Target: DUF4926 domain-containing protein from Xanthobacter: MTQFSHPLPRNARFVSRIAVQDSGDYNERGAPAGQIGIIDSVIGRADTVQYSVVFWPSGIANYWEPHELDEAAEPLLPGDPRAPNPVLFDAVNQINNWFVSDFVDEGDDLLCVPVEEAAAAAVALRGVLDAGQVCPVLDRDELAAAVEILTRAIAAAGSGREIELSFEAADQLAAGVGLADRLGGTDTVPEREPLLSSPSL

Starting minibinder: GGNPLGRITKRIKERLPDIKDNNLPRSVMSIVQSFLKDHGYDAEEITREELEEFIDEHFEEMVDKLVDKYKKRERRRR

Predicted starting complex, target first:
Amino acid sequence: MTQFSHPLPRNARFVSRIAVQDSGDYNERGAPAGQIGIIDSVIGRADTVQYSVVFWPSGIANYWEPHELDEAAEPLLPGDPRAPNPVLFDAVNQINNWFVSDFVDEGDDLLCVPVEEAAAAAVALRGVLDAGQVCPVLDRDELAAAVEILTRAIAAAGSGREIELSFEAADQLAAGVGLADRLGGTDTVPEREPLLSSPSL
Amino acid sequence: GGNPLGRITKRIKERLPDIKDNNLPRSVMSIVQSFLKDHGYDAEEITREELEEFIDEHFEEMVDKLVDKYKKRERRRR
Repeated sequence: MTQFSHPLPRNARFVSRIAVQDSGDYNERGAPAGQIGIIDSVIGRADTVQYSVVFWPSGIANYWEPHELDEAAEPLLPGDPRAPNPVLFDAVNQINNWFVSDFVDEGDDLLCVPVEEAAAAAVALRGVLDAGQVCPVLDRDELAAAVEILTRAIAAAGSGREIELSFEAADQLAAGVGLADRLGGTDTVPEREPLLSSPSL
Repeated sequence: GGNPLGRITKRIKERLPDIKDNNLPRSVMSIVQSFLKDHGYDAEEITREELEEFIDEHFEEMVDKLVDKYKKRERRRR
């Protein structure tokens, strides 16, 4: 019996026991085992579904299938000690949902988010920063920049019901919360091995 | 063989070799779902074989739309 009941819903969480790879035919970029996978979307029926997955905190995205989850992953349940600060990760998961097509304005290439959701995320992320609970794999300055992006967008919305983010602002937000590829995809990862390090300054 | 969605991703990376975007799989999924809906398919019920045939039939159009989207996005980032 597998640990998963497919199809998994959007936002289901798991831990990869193996190194994860970028989407494509080659191991151009990768991150070590222990990434937290977030189910982003699902196409297909039953045990032949295709998942898109975003891996946290590497920001690597790929397509996984039920058999890959069954063989190489474990469900990430509430209270799992491998999960980072639950306030941080719940905010990360909420922000990941904004990059699904429901929030993208295809006509204007803007990310539009209900102001209440943006505010809740900003409060959560600021609380993590103020409490010093940023996990070691996130950059504190980039997380603070992500909070500033949300704060400015909320102020700019005024009495409006949604904030608007350009794709550039959305990319910076994603980077700050571990949802963008910030591992410097210039390094070769020929096998499923260690996470690429940020350059030291 | 291979993953049918991965074929779209590969072609996008060939046309845009400098792309570094964690949203690419999401964008591919979104456009495939949109094309499925527009052609009367249920994305939750489509079989793997039907999906592969559908992607083959609409491949160049989906790729072209995605490439245009990313080129427009790159111009806006300047």

All structures and outcomes came from comparing predicted complexes, and none was measured.

The first step changed binder isoleucine 46 to tyrosine, which made predicted binding far inferior to that of the starting design, the initial reference. Ile46, in a loop, had formed a backbone hydrogen bond with target Arg45. Tyr46 engaged target Gly44 and Thr48 instead, the binder shifted, and its Val32 came off target Ile43. The ring may have been too bulky for the original pose.

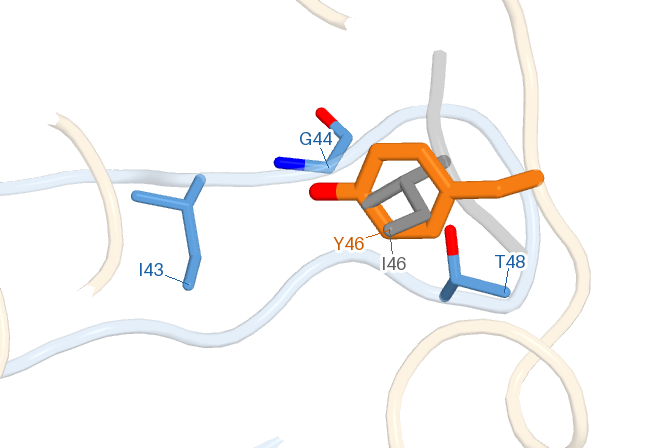
Isoleucine 46 (gray) to tyrosine (orange), with target Ile43, Gly44 and Thr48 (blue) and the old binder overlaid on the new pose. In every panel, a dashed line is a polar contact in that particular model; the text goes by what most predictions agree on, which may be fewer bonds.

Introduced into the same loop, glutamate 45 to glutamine was neutral for predicted binding and was not kept. Both residues only grazed target Gly44 and Arg45, so the negative charge apparently contributed little.

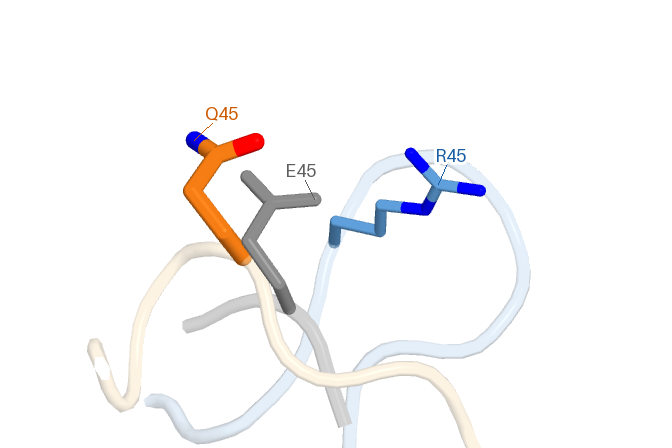
Glutamate 45 to glutamine, with target Arg45.

The next step combined asparagine 23 to tyrosine, isoleucine 46 to glutamate and arginine 48 to histidine. In silico, affinity declined relative to the reference. Binder Tyr23 gained contacts with target Phe99 and Asp171, but Glu46 lost the backbone bond to target Arg45, and His48 traded a salt bridge with target Glu65 for contacts with Thr48 and Gln50. No single replacement could be blamed.

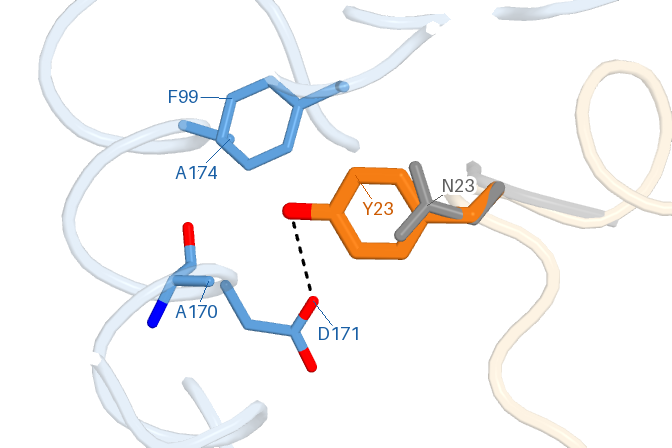
Asparagine 23 to tyrosine, with target Phe99 and Asp171.

Per the model, leucine 5 to isoleucine, alanine 43 to methionine and arginine 48 to glutamate together probably lowered affinity sharply. Binder Leu5 had rested against target Gln50 and Tyr63, and Arg48 had paired with target Glu65. Repulsion between the two glutamates was plausible, but the variant could not be placed reliably enough to read its contacts.

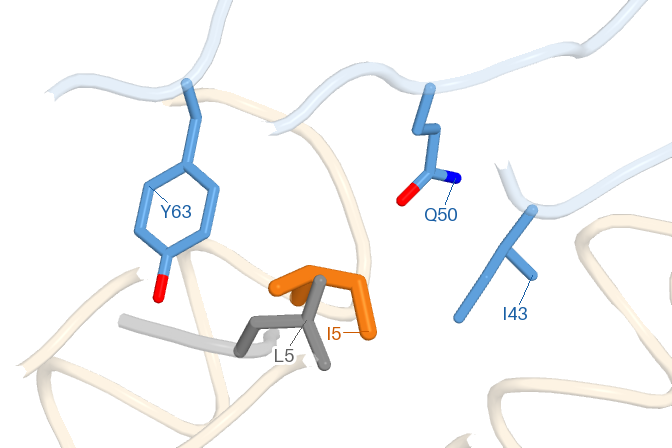
Leucine 5 to isoleucine, with target Ile43, Gln50 and Tyr63.

With proline 25 to isoleucine, leucine 51 to tryptophan and lysine 69 to valine, the binder was expected to bind less avidly. Pro25, in its second helix, had fitted against target Ala61, Asn62 and Tyr63, whereas Ile25 missed Asn62. In the third helix, Trp51 added a hydrogen bond to target Gln50, and position 69 remained without lasting contact. The pose moved, perhaps to accommodate the larger side chains.

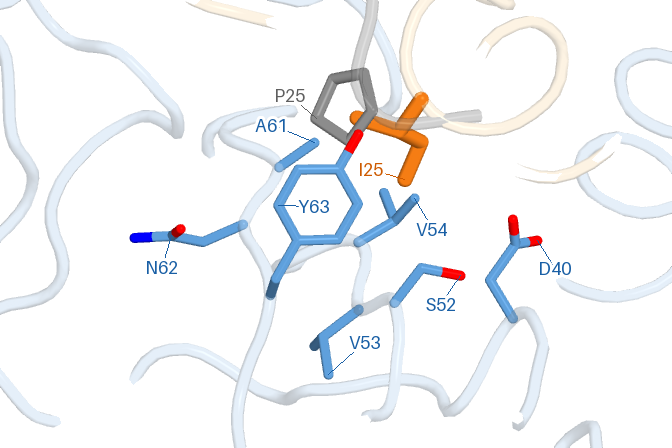
Proline 25 to isoleucine, with target Ala61, Asn62 and Tyr63.

Versus the reference, the arginine 76 to lysine variant was predicted to bind about equally well. Near the binder's C-terminus, a salt bridge with target Asp109 gave way to contacts with Gly107 and Asp108 in the same target loop, apparently an even trade. Arginine stayed.

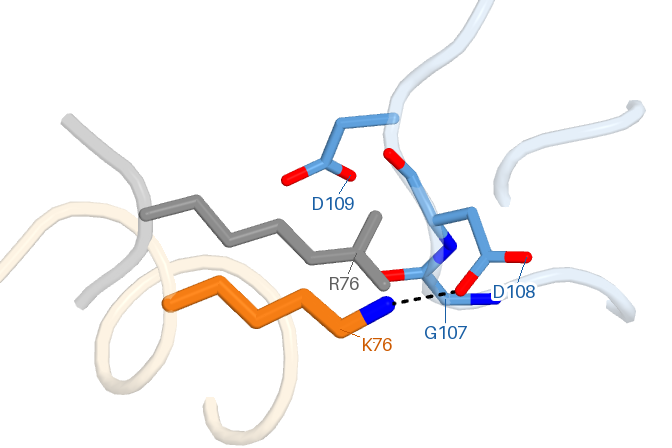
Arginine 76 to lysine, with target Gly107, Asp108 and Asp109.

In terms of modelled binding, leucine 36 to alanine left the binder on par with the reference. Leu36, in the second helix, had only brushed target Ile43, so there was presumably little to lose when alanine fell out of reach. The replacement was not adopted.

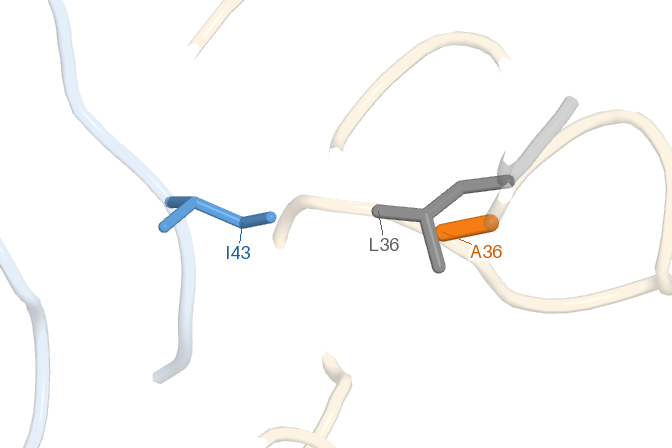
Leucine 36 to alanine, with target Ile43.

Alanine 43 to leucine was a neutral change for computed binding and was set aside. Either residue in this binder loop bonded to target Gly44 backbone to backbone, an interaction that seemed indifferent to the extra bulk.

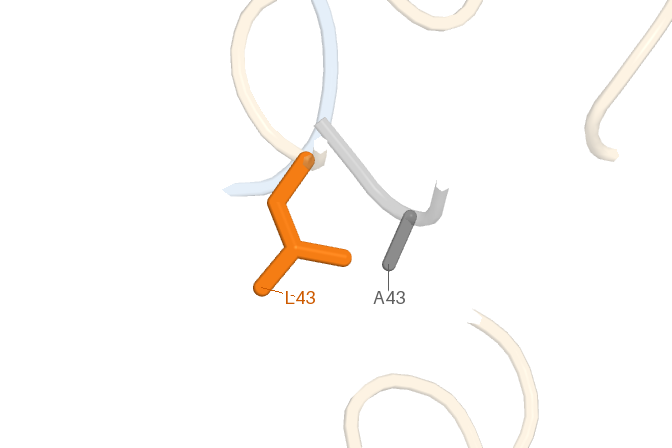
Alanine 43 to leucine, with no target residue near enough to draw.

In silico, the affinity of the asparagine 23 to glutamine variant improved, and it became the reference. Binder Asn23 had merely skimmed target Phe99, whereas glutamine, one methylene longer, hydrogen-bonded to the backbone of target Gly59. In the shifted pose, binder Asn22 paired backbones with target Ala61 and binder Arg26 reached target Val54, although the Ile46 bond to target Arg45 was lost. The extra reach probably helped anchor the loop before the second helix.

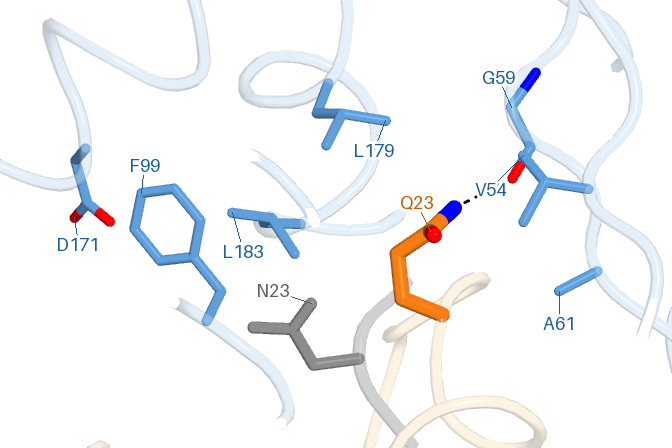
Asparagine 23 to glutamine, with target Gly59, Ala61 and Phe99.

According to the model, valine 28 to threonine, alanine 43 to proline and arginine 48 to tyrosine probably lowered affinity. Binder Thr28 added a hydrogen bond to target Tyr63, and Pro43 preserved the bond to target Gly44. Binder Tyr48 leaned on target Thr48 but gave up the Glu65 salt bridge, one possible cause of the decline.

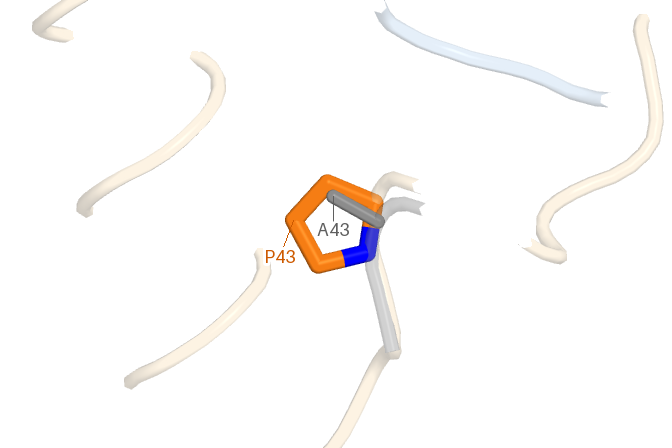
Alanine 43 to proline, with no target residue near enough to draw.

With lysine 13 to leucine, methionine 29 to phenylalanine and arginine 48 to tyrosine, predicted binding was less avid. Binder Phe29 kept methionine's partners and added target Gln50 and Tyr51. However, the replacements at 13 and 48 removed salt bridges to target Asp22 and Glu65, and binder Val28 left target Tyr63. The broader packing apparently did not compensate.

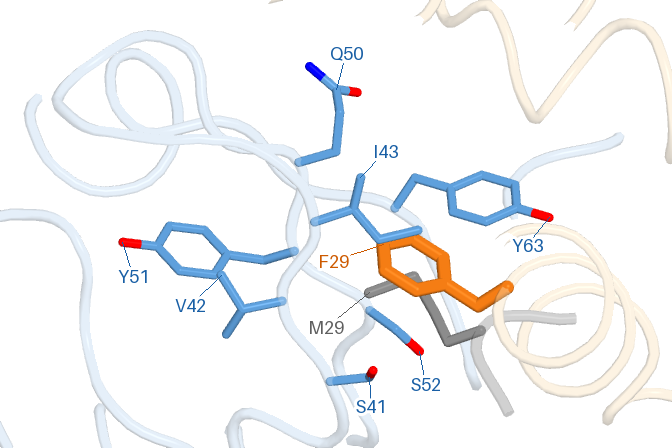
Methionine 29 to phenylalanine, with target Ile43, Gln50, Tyr51 and Tyr63.

Against the reference, a variant carrying glycine 1 to serine, threonine 9 to aspartate and arginine 76 to lysine was computed to bind about as well. Binder position 1 stayed uninvolved, Asp9 added a hydrogen bond to target Ser23, and Lys76 retained the salt bridge to target Asp109. Binder Lys13 lost its pairing with target Asp22. None of the three was carried forward.

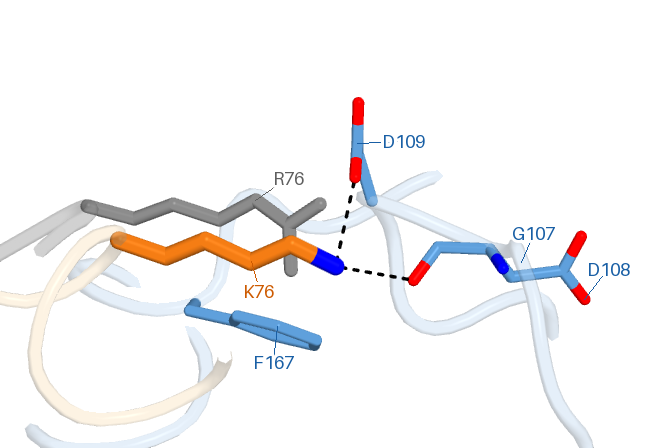
Arginine 76 to lysine, with target Asp109 and Phe167.

For predicted binding, lysine 20 to glutamate, proline 25 to glutamine and glutamate 44 to glycine made the binder far inferior to the reference. Its Glu20 formed a salt bridge with target Arg182, and its Gln25 hydrogen-bonded to target Ser52 and Asn62. Yet the pose shifted, and binder residues 22 and 23 lost bonds to target Ala61 and Gly59, which may have mattered more than the gains.

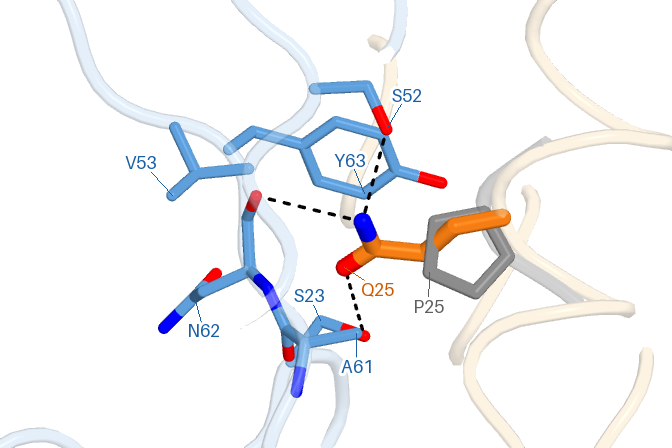
Proline 25 to glutamine, with target Ser52, Asn62 and Tyr63 and the old binder overlaid on the new pose.

Introduced alone, glutamine 23 to methionine was a setback for modelled binding. Methionine has similar reach but no amide, and the hydrogen bond to target Gly59 disappeared. The binder moved, and its Asn22 lost the backbone pairing with target Ala61. This suggested that position 23 needed a hydrogen-bonding tip as well as length.

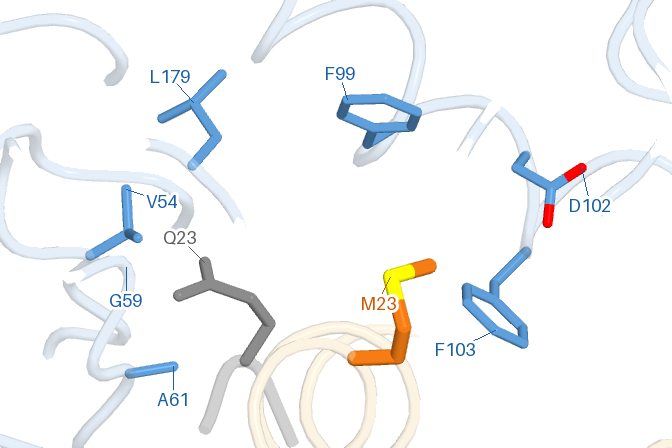
Glutamine 23 to methionine, with target Gly59, Ala61 and Phe99.

Per the model, threonine 9 to aspartate, asparagine 22 to lysine and serine 30 to alanine probably boosted affinity, and all three entered the reference. Binder Asp9, in the first helix, bonded to target Ser23 as well as Tyr63. Binder Lys22 kept the pairing with target Ala61, lay along Gly59 and Ile60, and reached the Ser58 backbone. Binder Ala30 settled against target Val100, a nonpolar neighbor that serine had hardly met. Asp9 had also appeared in a neutral step, hinting that the other two mattered, but none was isolated.

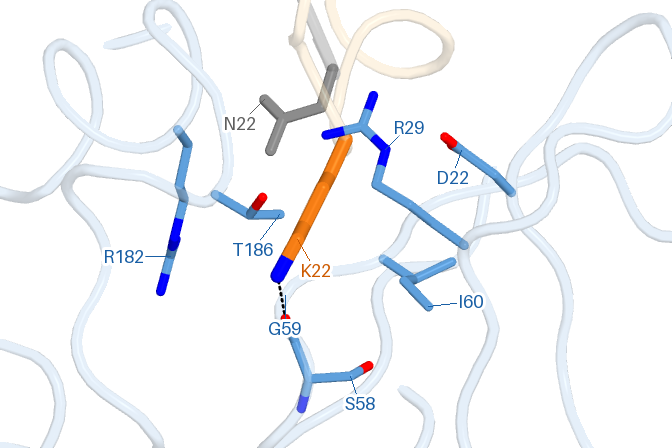
Asparagine 22 to lysine, with target Ser58, Gly59 and Ile60.

With arginine 26 to threonine, alanine 30 to valine and lysine 72 to isoleucine, the binder was expected to hold the target less tightly. Its Arg26 had formed a salt bridge with target Asp40 and reached Val54, Asn93 and Asn96, whereas the short, neutral threonine met only Asp40. Binder Val30 and Ile72 lost the contacts with target Val100 and Asp108. The pose also shifted, breaking bonds from binder residues 22 and 23, so several causes were possible.

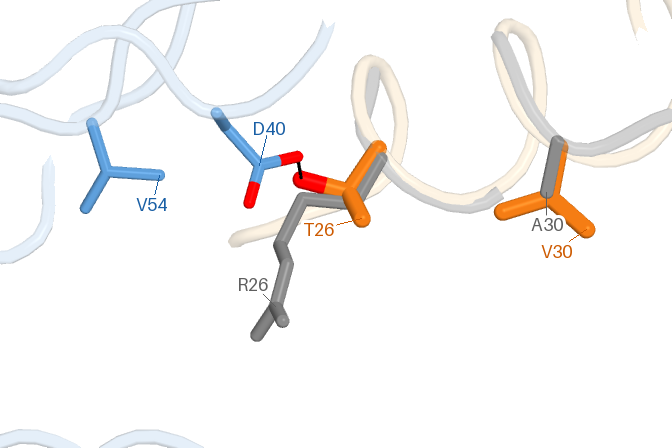
Arginine 26 to threonine and alanine 30 to valine, with target Asp40 and Val54 and the old binder overlaid on the new pose.

With serine 34 to lysine, predicted binding was much as before, and the reference stood. The longer side chain reached from the second helix to target Val104, while binder Arg73 lost touch with target Leu183, possibly cancelling any gain.

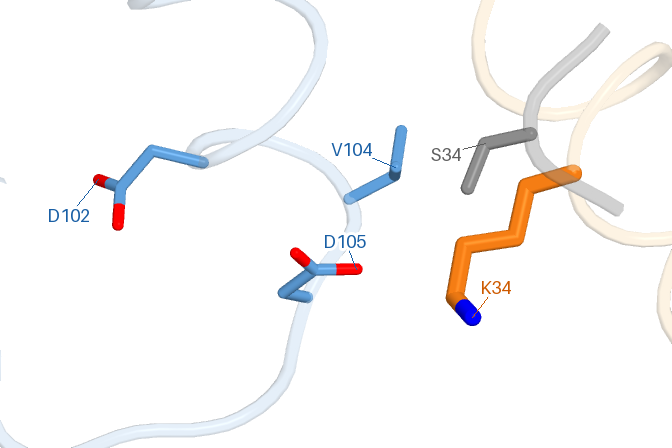
Serine 34 to lysine, with target Asp102, Val104 and Asp105.

The best design carried threonine 9 to aspartate, asparagine 22 to lysine, asparagine 23 to glutamine and serine 30 to alanine. It had a confidently modelled interface and was predicted to bind better than the start.

Final sequence: GGNPLGRIDKRIKERLPDIKDKQLPRSVMAIVQSFLKDHGYDAEEITREELEEFIDEHFEEMVDKLVDKYKKRERRRR

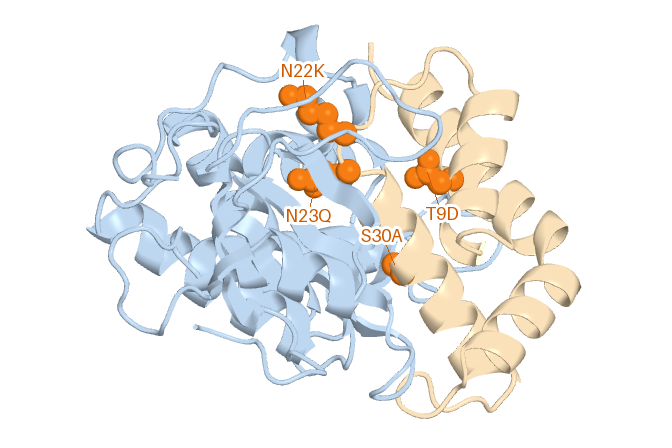
The final complex, with the target pale blue, the binder pale orange and the replaced side chains as orange spheres.

The predictions favored a binder loop fastened to the target backbone from Ser58 to Ala61. Glutamine at binder position 23 had the clearest support, outperforming both asparagine and methionine, while Asp9, Lys22 and Ala30 were favored as a group. The binder's nonpolar Leu5, Pro25, Val28, Met29, Val32 and Leu51 covered the patch around target Ile43 and Tyr63, flanked by binder Arg26 and Arg48 pairing with target Asp40 and Glu65.

Binder positions 34, 36, 43, 45 and 76 tolerated the single replacements tried, without predicted benefit. The predictions disfavored tyrosine at 46 and every variant that replaced Pro25, Arg26 or Arg48, although those three were only changed alongside other residues. Added contacts generally did not pay when they came with the loss of those two salt bridges or of the loop's hydrogen bonds.